# Side-chain changes in a minibinder against a Paenibacillus helix-turn-helix protein

Target sequence: METQIPSPVMSEAEFAEWLKQARQHDKDALLRLIRYFEPDIQYMCRFMIMPKEDAEQSLRLELIDLLKHAEV

Starting binder sequence: SLRVEVRPLPRDERGNPRVRVEVRDESGRVLASLDISVRDERAAGRELRRFLRENGIPVPHALFALLLVKAMLRATLAQQ

Co-folded model of the target and the binder:
């Protein structure tokens, strides 16, 4: 399955700044990044074997963990 | 611009889920590939992060790829 890269309105540098703020416990930054990935979450739900709402919630929780902790 | 593609593979000999991650150029040519067998999700995650960094994948795409691999592994496990 291939990523369809959305047309981001956010540069790589802007993304890095929002990510830094989210890791410093800025809830607005975290929400901004979750919204950035929302189309990707909707895409990924298509191949999960579970109710869509449960898949969305599962992926959002995993995304939050990655945003807060992933070494990138 | 590089692209990252993730797809499932048949399970390994011990029944663990596997995925293939490919880095492709704009023409679709595969520049690098990684097969991940998930016996330890954290170790698999570290290996994937290293692979993506070594191939110059920008952070937003790397996070997408990490999330996508988790989604595929969960889909594969749910088929048990």
């Amino acid at each position: 399955m291939e990523t369809q890269i959305p047309s981001p309105v956010m540069s790589e540098a802007e993304f890095a700044e929002w990510l830094k703020q989210a890791r410093q416990h800025d809830k607005d930054a975290l929400l901004r990044l979750i919204r950035y990935f929302e189309p990707d979450i909707q895409y990924m739900c298509r191949f999960m074997i579970m109710p869509k709402e449960d898949a969305e919630q599962s992926l959002r929780l995993e995304l939050i963990d990655l945003l807060k902790h992933a070494e990138v | 611009s590089l692209r990252v593609e993730v797809r499932p593979l048949p399970r390994d000999e011990r029944g663990n889920p596997r995925v293939r991650v490919e880095v492709r150029d704009e023409s679709g040519r595969v520049l690098a590939s990684l097969d991940i067998s998930v016996r330890d999700e954290r170790a698999a995650g570290r290996e994937l992060r290293r692979f993506l960094r070594e191939n110059g994948i920008p952070v937003p795409h790397a996070l997408f790829a990490l999330l996508l691999v988790k989604a595929m592994l969960r889909a594969t496990l749910a088929q048990q």

The target was a helix-turn-helix conjugative transposon-like domain-containing protein from Paenibacillus, of which the sequence above may be a single domain. The binder was an 80-residue minibinder. All structures and binding outcomes described here were computational predictions, and none was measured.

The site was mostly helical and largely hydrophobic, including target F15, F37, M44, F47, L63 and L66 alongside the acidic D40 and E62. The starting binder covered it with helix 2. Binder V59, P60 and L63 gathered around target F15, while binder F64, L67, L68 and A71 surrounded target M44. Binder K70 and R74 formed salt bridges with target E62.

In each round, a script chose one or two changes to the best design so far, called the incumbent. The variant replaced the incumbent only if it ranked better.

## Helix 2 and the surface facing it

Under L73V, in round 1, predicted affinity for the target went up. Position 73 lay in helix 2, but neither leucine nor valine kept a consistent contact with the target, so the contacts did not explain the gain. The smaller side chain may have altered packing within the binder. L73V was carried forward.

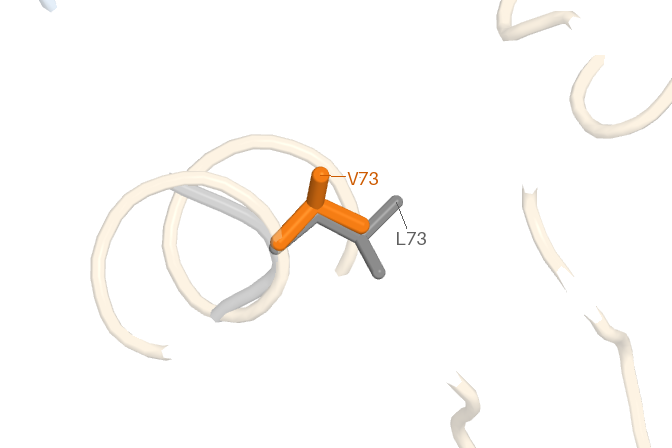
L73V, with no target residue near enough to be drawn; close-ups show the old side chain in gray, the new one in orange and target residues in blue. Throughout, dashed lines are the polar contacts of just the one model drawn; the description keeps to bonds found in a majority of the models.

Following R53N/L67K in round 2, the modelled complex was far less stable. Binder R53, in helix 1, had only grazed target V72, whereas binder L67 had nestled among target M44, L59, E62, L63 and L66. The variant could not be placed reliably on the target. Burying a charged lysine among mostly nonpolar side chains was the likelier cause, although neither change was tested alone. Both were discarded.

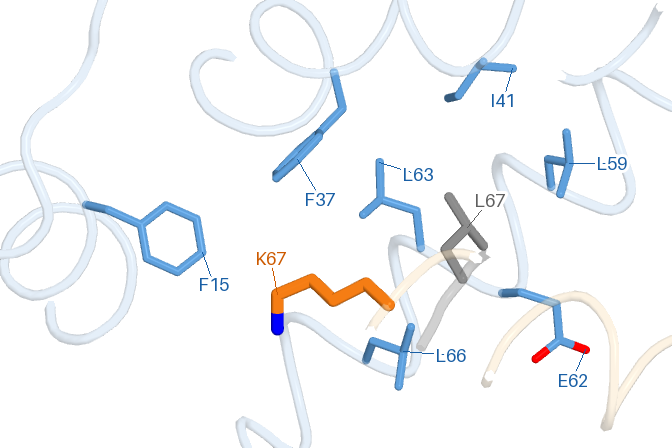
L67K among target F15, F37, I41, L59, E62, L63 and L66.

In round 3, L67P, within the binding helix, was predicted to strongly disfavor binding. No dependable bound arrangement emerged once the leucine that had spanned target M44, L59, E62, L63 and L66 was gone. Proline has a shorter reach than leucine and lacks the backbone amide hydrogen needed in the middle of a helix. Like the preceding round, this suggested a need for a sizeable nonpolar side chain at binder position 67, and the leucine stayed.

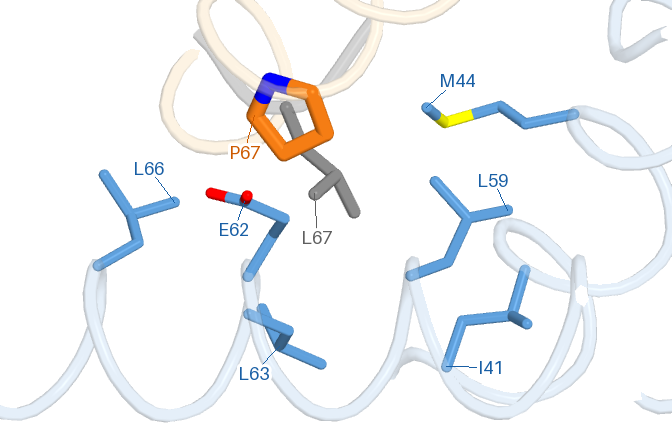
L67P with target I41, M44, L59, E62, L63 and L66.

Under P60G, in round 4, computed affinity fell sharply. Binder P60 had rested against target F15 and Y36 near the beginning of helix 2, and the position of the glycine variant on the target was uncertain. Proline is well accommodated in the first turn of a helix, and its ring sits favorably against aromatic side chains. Glycine probably both removed that surface and loosened the backbone. The incumbent was kept.

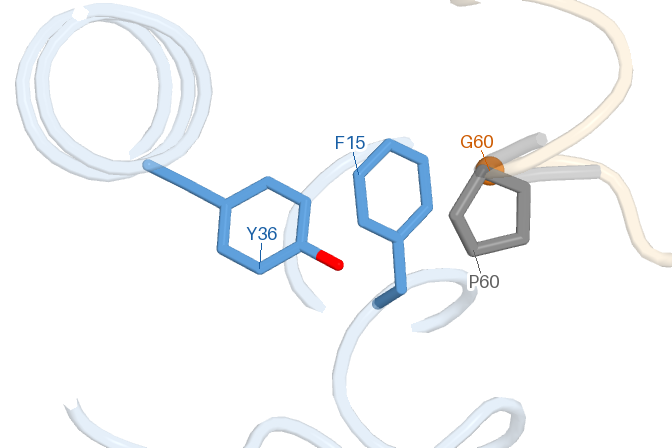
P60G beside target F15 and Y36.

Following A75V in round 5, the complex was predicted to be much less stable. Binder A75, late in helix 2, had made only glancing contact with target F47, M48 and I49, and the valine variant yielded no convincing complex. A light contact need not mean spare room: the branched side chain may have crowded these residues, and valine also favors a helix less than alanine does. The alanine was retained.

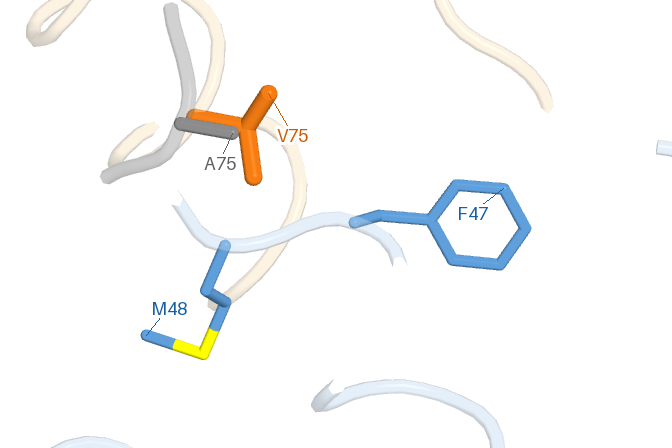
A75V next to target F47 and M48.

## Strand 1 and the helical face beside it

In round 6, V4Y, in strand 1 of the binder, heavily disfavored modelled binding. The valine had brushed target T3 and Q4, while the tyrosine brushed target M1 instead. Elsewhere, binder L67 lost contact with target L59, and binder A71 with target F47. The bulky ring may have disturbed the binder's fold or its seating, but these modest contact shifts did not clearly account for so large a loss. The change was dropped.

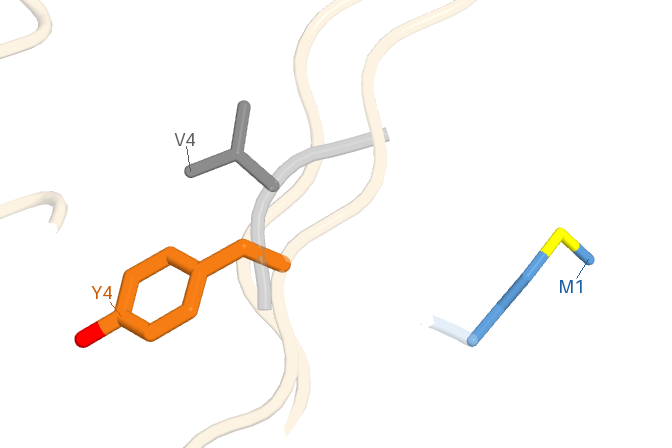
V4Y near target M1, with the old binder superimposed on the new pose.

Under L63Q, in round 7, expected affinity went down steeply. Binder L63, in helix 2, had lain against target F15, F37 and V72, and no trustworthy placement was found for the variant. Glutamine is similar in size, but its amide needs hydrogen-bond partners that those side chains cannot supply, which probably made it costly to bury. The incumbent stood.

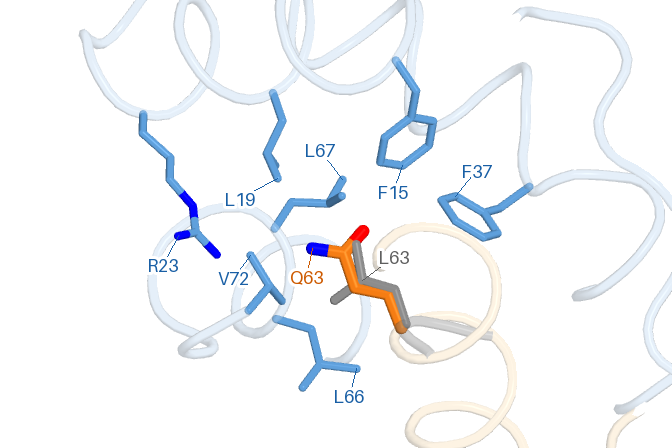
L63Q, with the variant superimposed on the earlier design's pose, among target F15, L19, R23, F37, L66, L67 and V72.

Following L63I/A71I in round 8, the modelled complex was less stable. Binder I63 still met target F15 and F37 but exchanged target V72 for target L67. Further along helix 2, binder I71 kept target M44 and reached L59, giving up the alanine's contacts with F47 and M48. Binder M72 also parted from target F47. Both changes preserved hydrophobicity, so a poorer match in shape was a plausible cause, though it could not be assigned to either position. Neither change was kept.

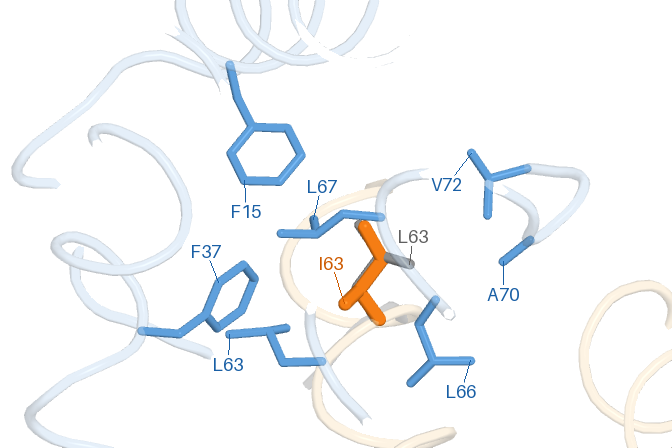
L63I with target F15, F37, L63, L66, L67, A70 and V72.

In round 9, E5V/R53Y, at the periphery of the binding region, was predicted to greatly disfavor binding. Binder E5, in strand 1, had sat near the similarly charged target E2, and binder R53 had skimmed target V72. Removing a repulsion might have helped, yet the variant had no well-defined position on the target, and the old contacts did not explain why. Binder R53 had now been replaced in two unfavorable variants, but always with another change, leaving its own role unresolved. The pair was discarded.

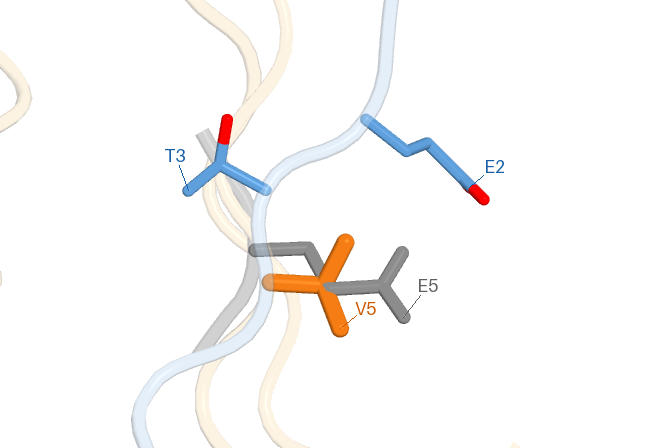
E5V near target E2 and T3.

## The later turns of helix 2 and target E62

Under L68S, in round 10, predicted affinity held about steady. The leucine had contacted target T3, M44 and F47, whereas the serine formed a hydrogen bond to target E2, which may have offset the lost packing. Binder L67 again lost target L59, and binder A71 lost target F47. Because the same losses had accompanied V4Y, they were unlikely to be the whole explanation for that earlier result. The incumbent kept L68.

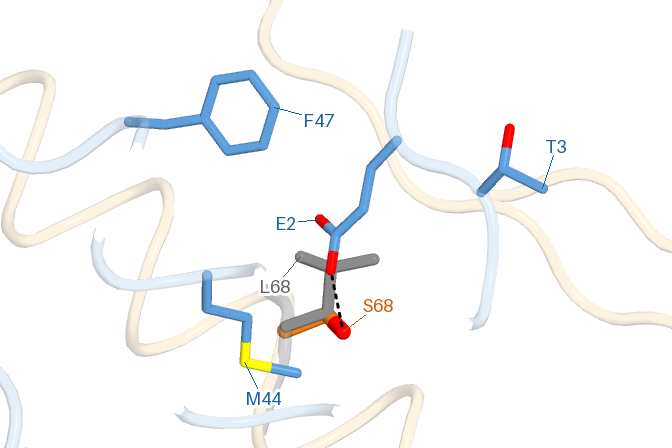
L68S with target E2, T3, M44 and F47.

Following Q79R in round 11, the computed complex was about equally stable. Glutamine and arginine both leaned on target I49 from the end of helix 2. Each has a nonpolar stretch of side chain that could serve this purpose, and the added charge found no evident partner. The change was not adopted.

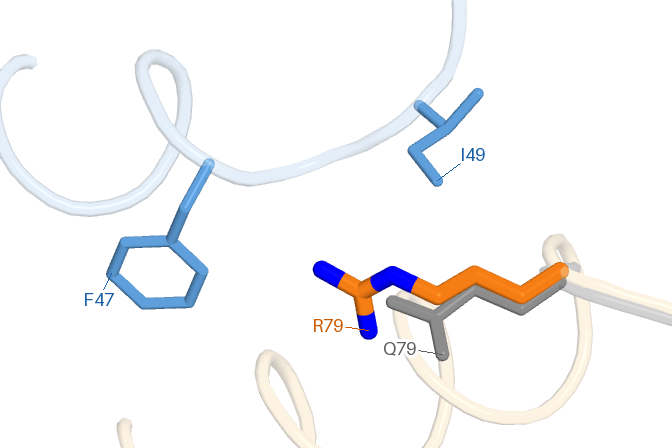
Q79R beside target F47 and I49.

In round 12, V4L/A75L, in strand 1 and helix 2, strongly disfavored predicted binding. Binder V4 had been in faint contact with target T3 and Q4, as had binder A75 with target F47, M48 and I49. With leucine at both positions, the complex could not be modelled with any certainty. The two effects were inseparable, but the result agreed with V4Y and A75V in suggesting limited room. Since leucine forms helices readily, bulk was a better common explanation at position 75 than helix preference. The incumbent remained.

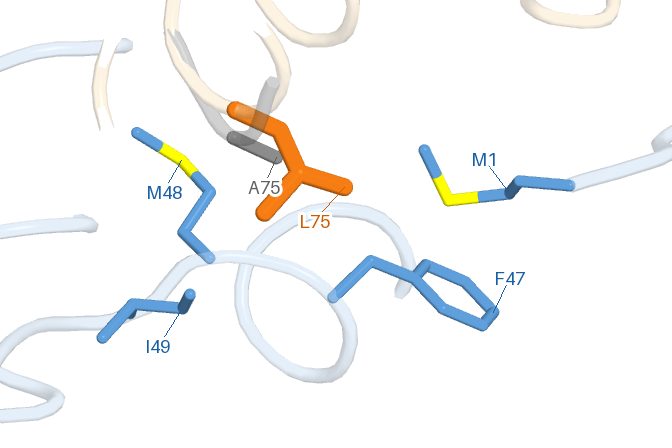
A75L with target M1, F47, M48 and I49.

Under K70E, in round 13, expected affinity stayed roughly level. The lysine had lain against target E62 and L66 and formed a salt bridge with E62. The glutamate still touched target E62, now bringing two negative charges together, and binder R74 ceased to pack against that residue. Tolerance of a charge reversal suggested that the lysine's salt bridge contributed little, perhaps because water screened it. K70E was not carried forward.

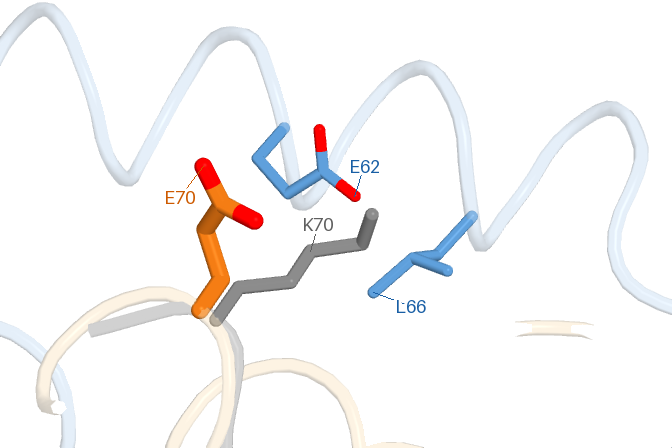
K70E facing target E62 and L66.

Following K70H in round 14, the modelled complex was more stable. The histidine stayed against target E62 and formed a hydrogen bond to target S58, giving up the lysine's salt bridge and its contact with target L66. Binder R74 meanwhile lost its own hydrogen bond to target S58, along with its packing and salt bridge with target E62. A compact ring able to hydrogen-bond apparently suited this spot better than either charged side chain. K70H joined L73V in the incumbent.

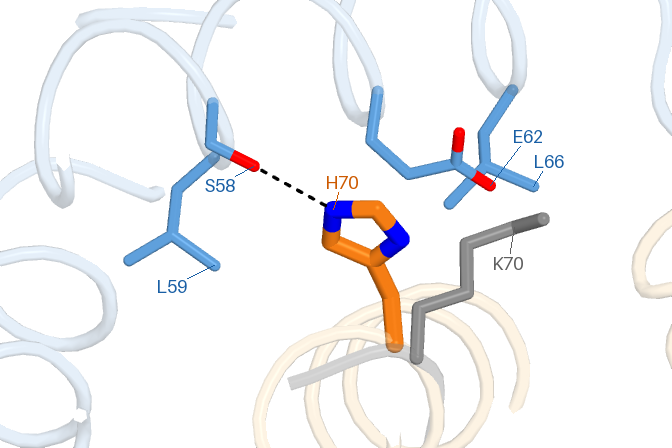
K70H with target S58, L59, E62 and L66.

## The supporting fold and the flanks of helix 2

In round 15, V19I, in strand 2 of the binder, was predicted to disfavor binding. Neither valine nor isoleucine engaged the target consistently, and binder L63 actually gained packing against target V72. The contacts therefore offered no explanation, although the larger side chain may have fitted the binder's own fold less well. The valine was retained.

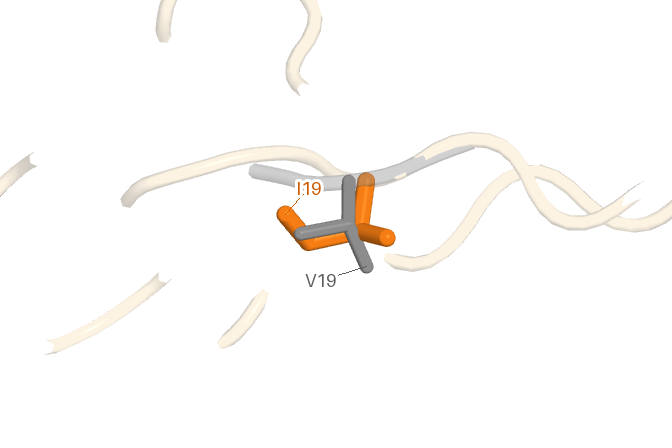
V19I, with no target residue close enough to be shown.

Under L48I/H61Q, in round 16, computed affinity rose. Neither position 48, in helix 1, nor position 61, in helix 2, had a lasting target contact before or after the change. Binder R53, however, gained a salt bridge with target E71. A small adjustment of helix 1 may have allowed that pairing, but the gain could not be credited to either change alone. Both were carried forward.

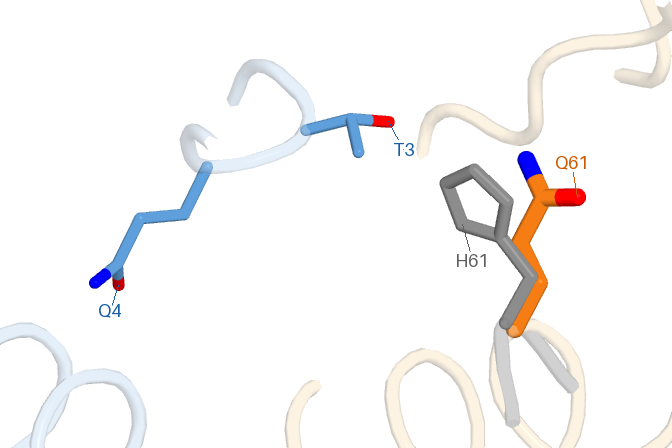
H61Q near target T3 and Q4.

Following L66V in round 17, the complex was predicted to be far less stable. Both the old and the new side chain touched target L66 from helix 2, and the differences appeared elsewhere. Binder R49 moved from target E71 to A70, the salt bridge between binder R53 and target E71 disappeared, and binder E41 no longer sat near the similarly charged target E62. The shorter, branched valine may have changed how the binder's two helices settled on the target, even though its own contact survived. The leucine was kept.

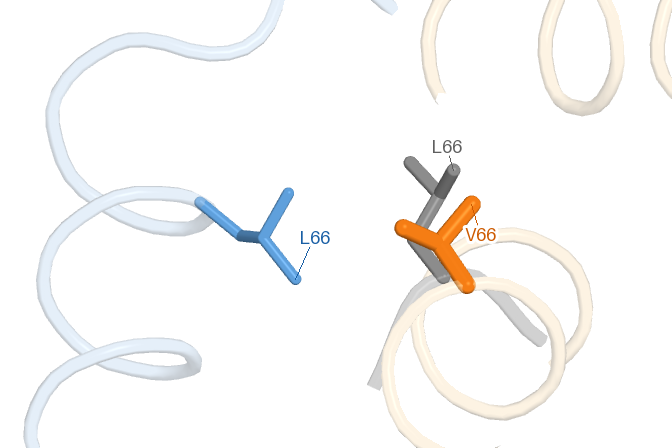
Binder L66V opposite target L66.

## The whole interface

The best design overall was the incumbent from round 16, which carried L48I/H61Q/K70H/L73V. It ranked far above the starting binder in predicted binding, and its interface was modelled with confidence.

Final binder sequence: SLRVEVRPLPRDERGNPRVRVEVRDESGRVLASLDISVRDERAAGREIRRFLRENGIPVPQALFALLLVHAMVRATLAQQ

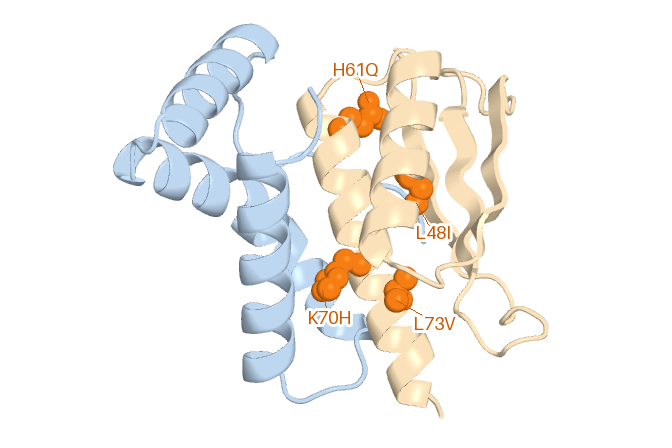
The final complex, with the target in pale blue, the binder in pale orange and the side chains changed by L48I/H61Q/K70H/L73V as orange spheres.

The predictions favored a helix with a closely fitted hydrophobic face. They preferred proline at binder position 60 and leucine at 63 against target F15, leucine at 66 against target L66, and leucine at 67 among target M44, L59, L63 and L66. Binder V59 and F64 extended this face but were never varied. Alanine was preferred at position 75 and possibly at 71, which was changed only as part of a pair.

At the margins, the predictions favored histidine at binder position 70, hydrogen-bonded to target S58, over a lysine paired with target E62. Serine at 68 and arginine at 79 were tolerated without benefit. Away from direct contact, binder V73 and the I48/Q61 pair were favored, the latter accompanied by a salt bridge from binder R53 to target E71.

The changes to avoid, by these predictions, were polar or charged side chains at binder positions 63 and 67, proline in the middle of helix 2, glycine at 60, valine at 66, and added bulk at 4, 19 or 75, even though those three positions made little or no contact with the target.